# Substitutions in an antibody Fv against a DUF3717 domain-containing protein

Target, a DUF3717 domain-containing protein from Pseudomonadota: MNETVYSIEKIERAVNYWRGVEGPHDGVSLGETASRLANVYGNMIFTHEAVIAARDLDQALIGKIELAIKQQSLPLL

Starting antibody Fv: VH: EVQLVESGGGLVQPGGSLRLSCAASGYTFSIYIMHWVRQAPGKGLEWIGGIYPLNGKIIFSPKFKGRFTISADTSKNTAYLQMNSLRAEDTAVYYCARTQPYLPFAYWGQGTLVTVSS VL: DIQMTQSPSSLSASVGDRVTITCRASSSVNDRYLHWYQQKPGKAPKLLIYSASNLQSGVPSRFSGSRSGTDFTLTISSLQPEDFATYYCQQFERYSTFGQGTKVEIK

Here is the predicted structure of the unmutated complex.
């Protein structure tokens, strides 16, 4: 199978990773990457979808998800 | 700047139909859920449903089954609420709203009034 | 679906008072999906608090949100004349529902 999919759990972990990297943004808001990924997460919640195909995502965002996944091979902060 | 502008409200007789429009600007329309919310005069807020324009997926409040349809035209950055078989109880201000992360309605239009009366 | 019951339905208070509004969920709601709005007459609602306790940008710090069990609370620490409005909670676990609203009047 050649199609990359991301589980909603992976998307949530990617949101949390980028929240950490981008740091507190006035203490109440998300940075740019975390905000875009949180929107993807919210869309999956709204549509009741447990997975999303990479083809349905912005190409730049795919790179951000993959980076978060790679970095999570280290202890989670 | 995110802007939402509703239109298409007005006076309609019971049993009639009306299509409301929500014109959006200032963001990438296709990737944010667009919602419809109504408020009868002197009453609270009711969520009607929403659409994810990228794939056309619609989720309705269970209360609003059957008479209302939601759609979007990504080439026009516009969402629609089609209302059929209108009743006096459908008299309300109709808002469109867009979410931010975690699904709060961070952006609202100013609303369009629908009056269903003989 | 999850019903949100707001209390009180209305209240009167003086400028400077601490005001507390409660929404009770009929079943469990994750804090992430509980939000508070302010609505002034003739205007669209305005987001105040998202995810139970996070202050929306541009909202005065006298507004805060918290949770105890199934009860979610909006607090205005020192009521100002511009806070005269109706307040709504909203949950969005699967389908969205709003509380009935709380009208706050200045004495």

The site centres on a helical stretch of the target that presents Ala38, Asn39, Tyr41, Gly42, Asn43, Ile45, Phe46 and Thr47. Target loop residues flank it, with Val28 and Leu30 before it and His48 after it. The heavy-chain loops cover most of this surface, while light-chain Arg32 forms a salt bridge with target Glu12. Numbering runs sequentially along each chain and follows no antibody scheme.

All structures and binding effects here are computed rather than measured. Each candidate is built from, and compared with, the best design so far, called the reference.

## 1. Heavy-chain Y52S

Heavy-chain Tyr52, in CDR-H2, hydrogen-bonds to target Asn43 and rests against Asn43 and Thr47. The complex bearing Y52S is predicted to be looser than the starting one, which remains the reference.

No reliable binding pose emerges, so the new contacts are unknown. Serine keeps a hydroxyl but probably lacks the reach and surface of the ring.

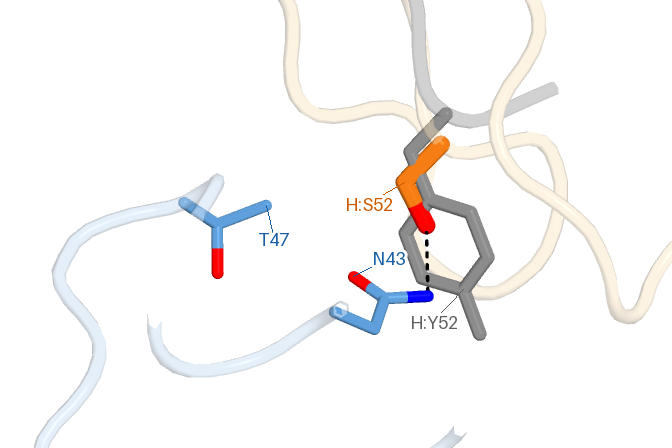
Heavy-chain Y52S, with the old side chain in gray, the new one in orange, and target Asn43 and Thr47 in blue. In every panel, a dashed line is a polar contact in that particular model; the discussion ignores those that don't recur across predictions.

## 2. Heavy-chain Y52H / light-chain Y50S

Heavy-chain Tyr52, lying against target Asn43 and Thr47, becomes histidine. Light-chain Tyr50, a framework residue hydrogen-bonded to the backbone of target Val28, becomes serine. My prediction is that the pair weakens binding, and it is dropped.

The pose is again uncertain. Either shorter side chain could miss its partners, and their effects cannot be separated.

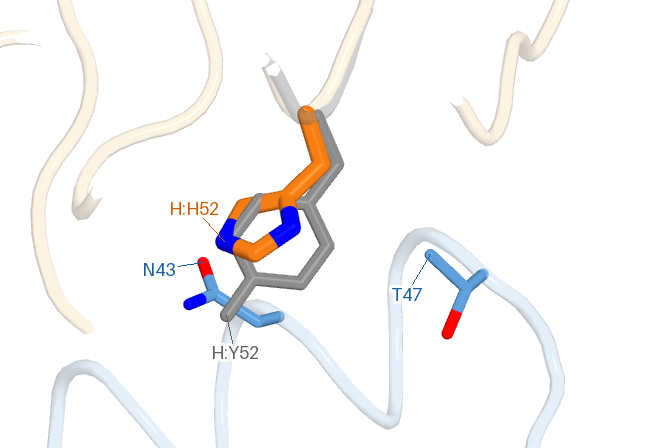
Heavy-chain Y52H, laid onto the earlier design's pose, beside target Asn43 and Thr47.

## 3. Light-chain Y33F

Light-chain Tyr33, in CDR-L1, only grazes target Tyr41 and Ile45. Summary for Y33F: the predicted direction of binding is upward, and this candidate becomes the reference.

Phenylalanine settles against target Ile45, and heavy-chain Tyr102 gains contact with target Tyr41. Removing the hydroxyl plausibly lets the ring sit closer to this hydrophobic patch.

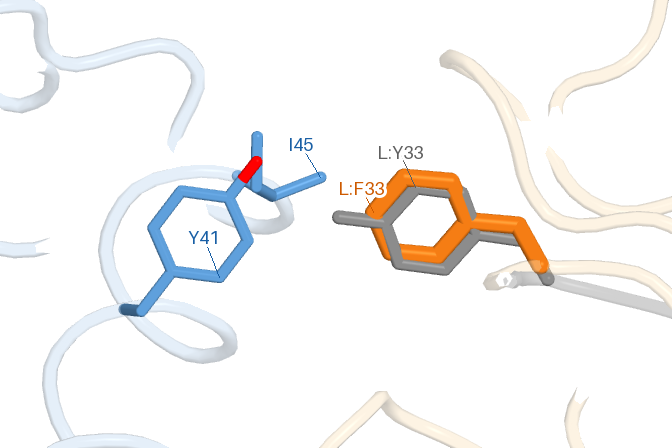
Light-chain Y33F beside target Tyr41 and Ile45.

## 4. Heavy-chain I33S/L103T

Heavy-chain Ile33, in CDR-H1, contacts target Asn43 and Phe46, while heavy-chain Leu103, in CDR-H3, covers target Gly42 and Ile45. With I33S/L103T, the binder is expected to hold the target far more loosely, so the reference stands.

The binder cannot be placed with confidence. Small polar side chains probably strip hydrophobic cover from the middle of the helix, though neither substitution is tested alone.

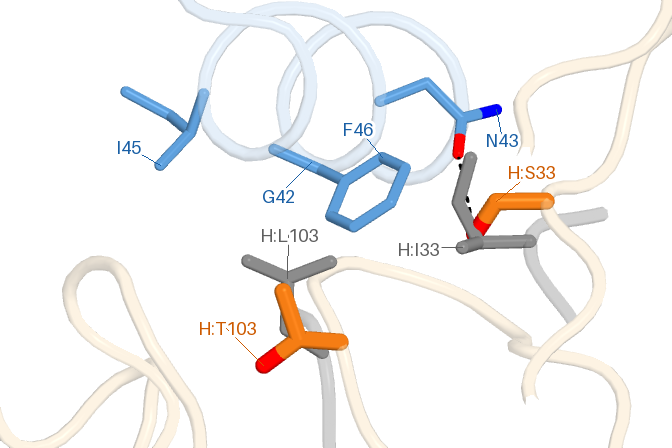
Heavy-chain I33S/L103T with target Gly42, Asn43, Ile45 and Phe46.

## 5. Heavy-chain Y32T/Y52Q

Heavy-chain Tyr32, in CDR-H1, leans on target Asn39, and heavy-chain Tyr52 on target Asn43 and Thr47. The complex bearing Y32T/Y52Q is modelled as far looser than the reference and is set aside.

There is no dependable pose to inspect. Threonine and glutamine can hydrogen-bond, but neither offers a broad aromatic face, which may be what one or both positions need.

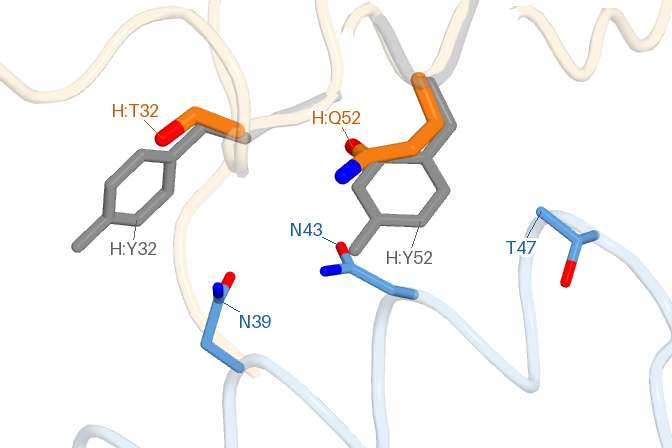
Heavy-chain Y32T/Y52Q, laid onto the earlier design's pose, with target Asn39, Asn43 and Thr47.

## 6. Heavy-chain P101N

Heavy-chain Pro101, in CDR-H3, sits against target Ala38. I expect P101N to strengthen binding, and it is carried forward.

Asparagine keeps that contact and adds a hydrogen bond to target Ser35. The amide likely helps by reaching a polar partner that proline cannot use, although a freer backbone may also contribute.

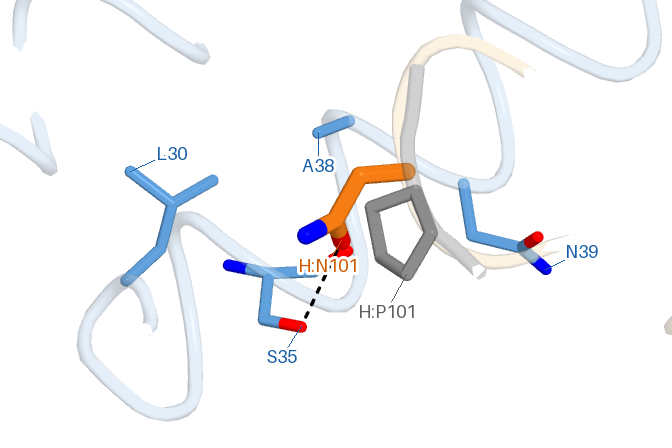
Heavy-chain P101N among target Leu30, Ser35, Ala38 and Asn39.

## 7. Heavy-chain P104A

Heavy-chain Pro104, also in CDR-H3, has no consistent contact with the target. For P104A, computed binding moves upward, giving a new reference.

Alanine makes no lasting contact either. Elsewhere, heavy-chain Leu54 meets target Asp56 and light-chain Tyr50 meets target Leu30. Heavy-chain Ile59 and light-chain Arg94 leave target His48, and heavy-chain Asn101 leaves target Ala38. A change in loop shape may reseat the binder, but these mixed shifts do not clearly explain the gain.

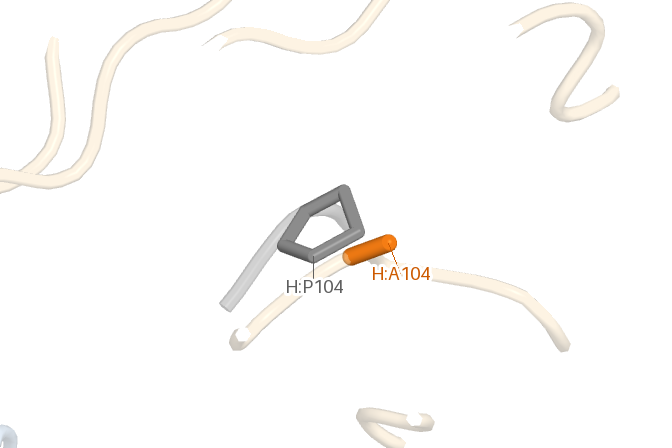
Heavy-chain P104A, with no target residue near enough to draw.

## 8. Heavy-chain T99Q / light-chain N54Y

Heavy-chain Thr99, in CDR-H3, brushes target Asn39, and light-chain Asn54, in CDR-L2, contacts target Val28. With T99Q/N54Y, the binder is predicted to bind about as well as the reference, and neither substitution is kept.

Glutamine hydrogen-bonds to target Asn39 and Asn43. Tyrosine hydrogen-bonds to target Arg19 and lies over Ser29 and Leu30. Meanwhile, heavy-chain Leu103 loses target Phe46. That loss, or the cost of pulling polar groups out of water, may offset the new bonds.

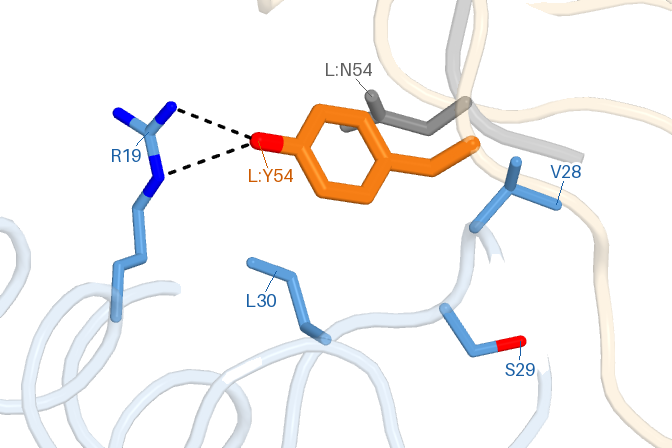
Light-chain N54Y with target Arg19, Val28, Ser29 and Leu30.

## 9. Heavy-chain I33V/T99S

Heavy-chain Ile33 rests on target Asn43 and Phe46, and heavy-chain Thr99 just reaches target Asn39. The complex bearing I33V/T99S is predicted to be tighter than the reference and replaces it.

Both smaller residues keep the same partners, and heavy-chain Tyr52 now reaches target Phe46. Trimming may allow a closer fit while valine preserves hydrophobic character, but the credit belongs to the pair.

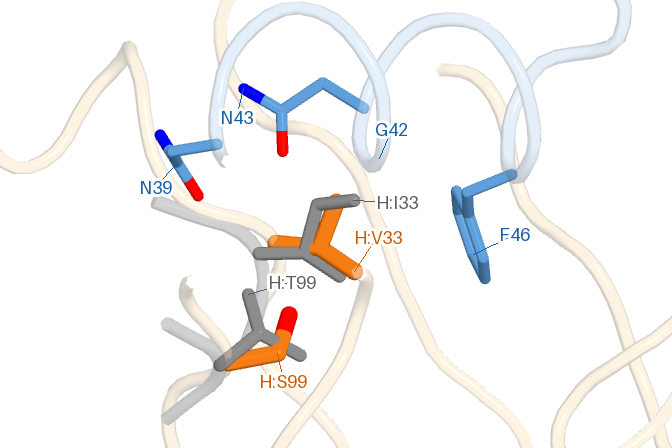
Heavy-chain I33V/T99S with target Asn39, Gly42, Asn43 and Phe46.

## 10. Heavy-chain I31T

Heavy-chain Ile31, in CDR-H1, hydrogen-bonds through its backbone to target Asn39 and Asn43. My prediction is that I31T leaves binding essentially unchanged, so isoleucine stays.

Threonine makes the same bonds, presumably because they do not depend on the side chain.

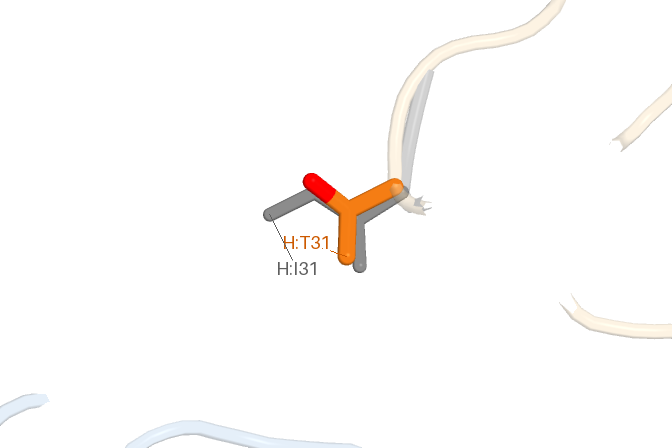
Heavy-chain I31T, with no target residue close enough to be shown.

## 11. Light-chain F92L

Light-chain Phe92, in CDR-L3, lies against target Phe46. Summary for F92L: no clear shift in predicted binding, and no change of reference.

Leucine only skims Phe46, and heavy-chain Tyr52 loses it. However, heavy-chain Trp47 gains contact with that ring, and light-chain Arg94 touches and hydrogen-bonds to target His48. The gains and losses may cancel.

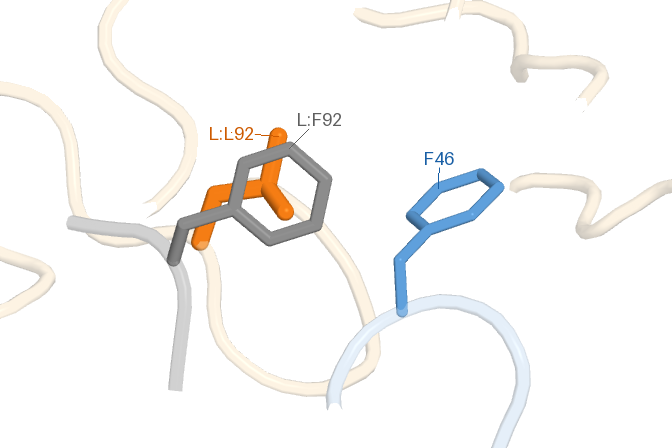
Light-chain F92L beside target Phe46.

## 12. Light-chain N54T

In the current reference, light-chain Asn54 contacts target Val28 and Ser29. With N54T, the binder is expected to hold the target much as before, and the substitution is not adopted.

Threonine retains only Ser29, which suggests that the Val28 contact contributes little.

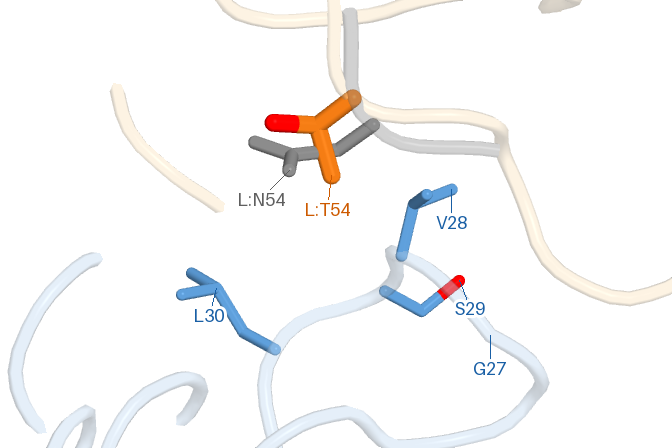
Light-chain N54T near target Gly27, Val28, Ser29 and Leu30.

## 13. Heavy-chain I59E / light-chain N54G

Heavy-chain Ile59, in CDR-H2, touches target Phe46, and light-chain Asn54 touches target Val28 and Ser29. The complex bearing I59E/N54G is modelled as tighter, and both substitutions enter the reference.

Glutamate keeps Phe46 while also contacting and hydrogen-bonding to target His48. Glycine hardly reaches the loop. Heavy-chain Asn101 and Tyr102 gain target Leu30, while heavy-chain Leu103 loses target Phe46. A carboxylate suits histidine, and glycine may make room near Leu30, but either or both could account for the gain.

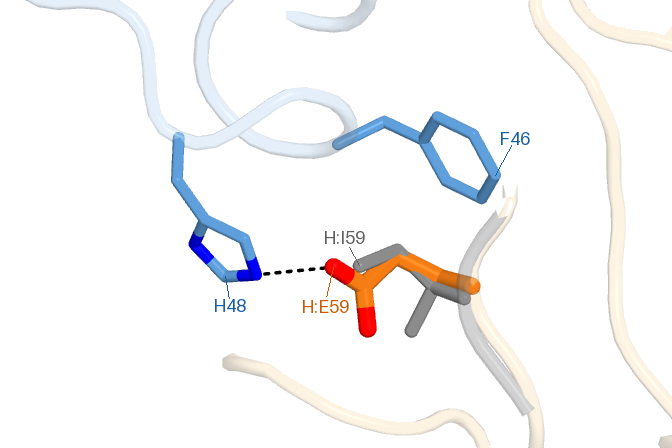
Heavy-chain I59E beside target Phe46 and His48.

## 14. Heavy-chain I58M/Y102N

Heavy-chain Ile58, in CDR-H2, grazes target Phe46, while heavy-chain Tyr102, in CDR-H3, spans target Leu30, Ala38 and Tyr41. I expect I58M/Y102N to weaken binding, and it is discarded.

Methionine stays peripheral, and asparagine is left with a backbone-to-backbone hydrogen bond to target Ala38. Light-chain Arg32 gains packing against target Tyr41, but heavy-chain Tyr52 loses target Phe46. The missing ring is a plausible cause, though it is not isolated here.

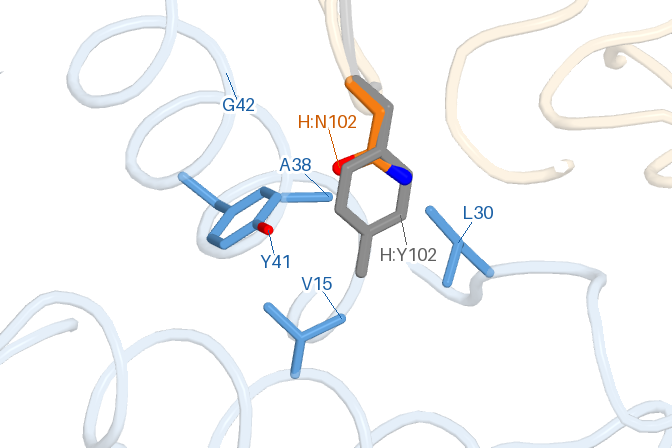
Heavy-chain Y102N with target Val15, Leu30, Ala38, Tyr41 and Gly42.

## 15. Heavy-chain Y102F

This substitution removes only the hydroxyl from heavy-chain Tyr102, which covers target Leu30, Ala38 and Tyr41. For Y102F, computed binding moves in neither direction, and tyrosine is retained.

Phenylalanine keeps those contacts and also reaches target Val15. Together with the previous candidate, this suggests that the ring matters more than its hydroxyl on this largely nonpolar patch.

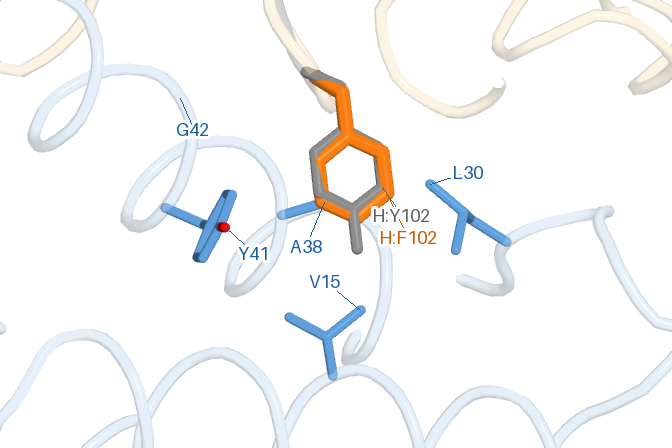
Heavy-chain Y102F with target Val15, Leu30, Ala38, Tyr41 and Gly42.

## 16. Heavy-chain I51L/K57R

In CDR-H2, heavy-chain Ile51 makes marginal contact with target Phe46, and heavy-chain Lys57 lies along target Thr47. With I51L/K57R, predicted binding roughly matches the reference, which is kept.

Leucine remains marginal. Arginine holds the Thr47 contact and adds a hydrogen bond to its backbone, perhaps of little net value in competition with water.

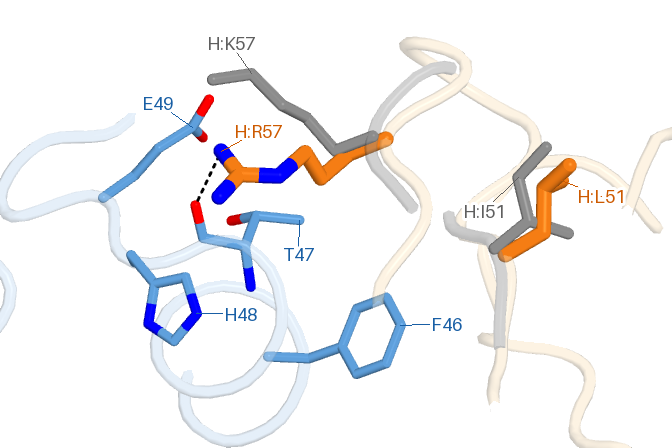
Heavy-chain I51L/K57R with target Phe46, Thr47, His48 and Glu49.

## 17. Heavy-chain S99K/L103N

Heavy-chain Ser99 lightly touches target Asn39, and heavy-chain Leu103 covers target Gly42 and Ile45. The complex bearing S99K/L103N is predicted to be looser and is not taken forward.

Lysine hydrogen-bonds to target Asn39, including its backbone, and to Asn43. Asparagine keeps target Gly42 but loses Ile45, and heavy-chain Tyr52 leaves target Phe46. Lost hydrophobic contact, burial of a charge, or both may outweigh the added bonds.

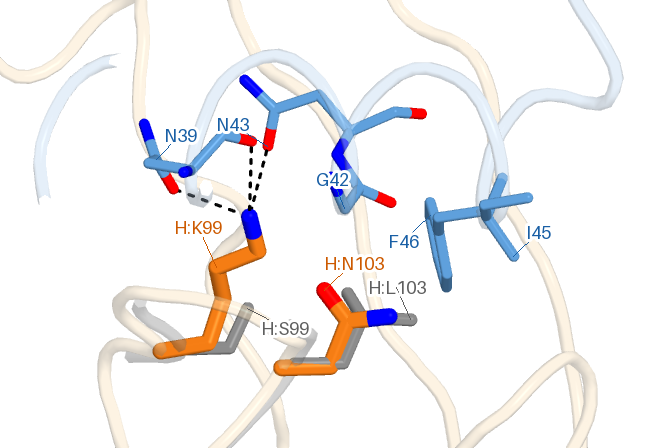
Heavy-chain S99K/L103N with target Asn39, Gly42, Asn43, Ile45 and Phe46.

## 18. Heavy-chain I31L

Heavy-chain Ile31 still engages target Asn39 and Asn43 through its backbone. My prediction is that I31L leaves binding about the same, and the reference holds.

Leucine preserves those hydrogen bonds, as threonine does, again suggesting that the main chain does the work.

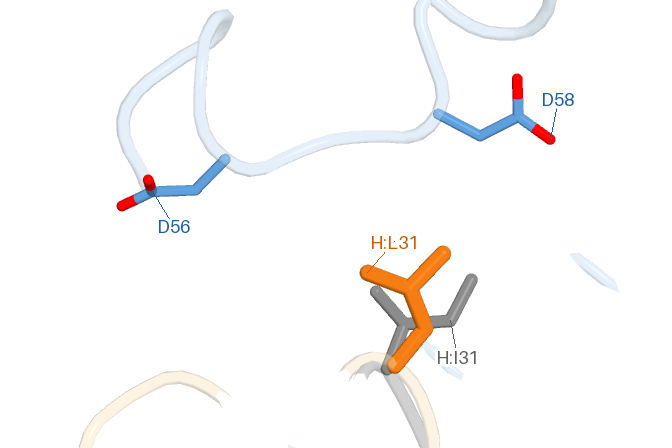
Heavy-chain I31L with target Asp56 and Asp58.

## The final design

The best design is candidate 13, carrying heavy-chain I33V/I59E/T99S/P101N/P104A and light-chain Y33F/N54G. It is predicted to bind far better than the starting Fv, and its interface is modelled with confidence.

Final sequence: VH: EVQLVESGGGLVQPGGSLRLSCAASGYTFSIYVMHWVRQAPGKGLEWIGGIYPLNGKIEFSPKFKGRFTISADTSKNTAYLQMNSLRAEDTAVYYCARSQNYLAFAYWGQGTLVTVSS VL: DIQMTQSPSSLSASVGDRVTITCRASSSVNDRFLHWYQQKPGKAPKLLIYSASGLQSGVPSRFSGSRSGTDFTLTISSLQPEDFATYYCQQFERYSTFGQGTKVEIK

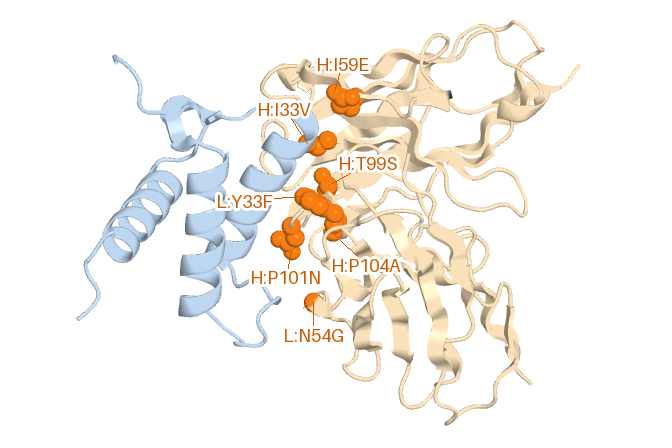
The whole final complex, with the target in pale blue, the binder in pale orange, and side chains that differ from the start as orange spheres.

## What this target wants from a binder

The predictions favor hydrophobic and aromatic cover along the target helix. Around target Asn43, Phe46 and Thr47, they favor tyrosine at heavy-chain 52 and a branched nonpolar residue at heavy-chain 33, with heavy-chain His35 and light-chain Phe92 also bordering Phe46. Target Ile45 is well served by heavy-chain Leu103 and light-chain Phe33. The patch of target Leu30, Ala38 and Tyr41 accepts either tyrosine or phenylalanine at heavy-chain 102.

Around this core, the favored design pairs heavy-chain Asn101 with target Ser35, heavy-chain Glu59 with target His48, and the unvaried light-chain Arg32 with target Glu12. Alanine is preferred to proline at heavy-chain 104, probably for loop shape. Heavy-chain Val33, Ser99 and Glu59 and light-chain Gly54 are supported only as parts of paired substitutions. Heavy-chain 31 contributes its backbone and tolerates the side chains tried.

The predictions argue against swapping core rings and aliphatic residues for smaller or more polar ones, although most of that evidence also comes from pairs. Extra hydrogen bonds alone are no assurance of tighter predicted binding, and they appear most useful when the hydrophobic core stays largely intact.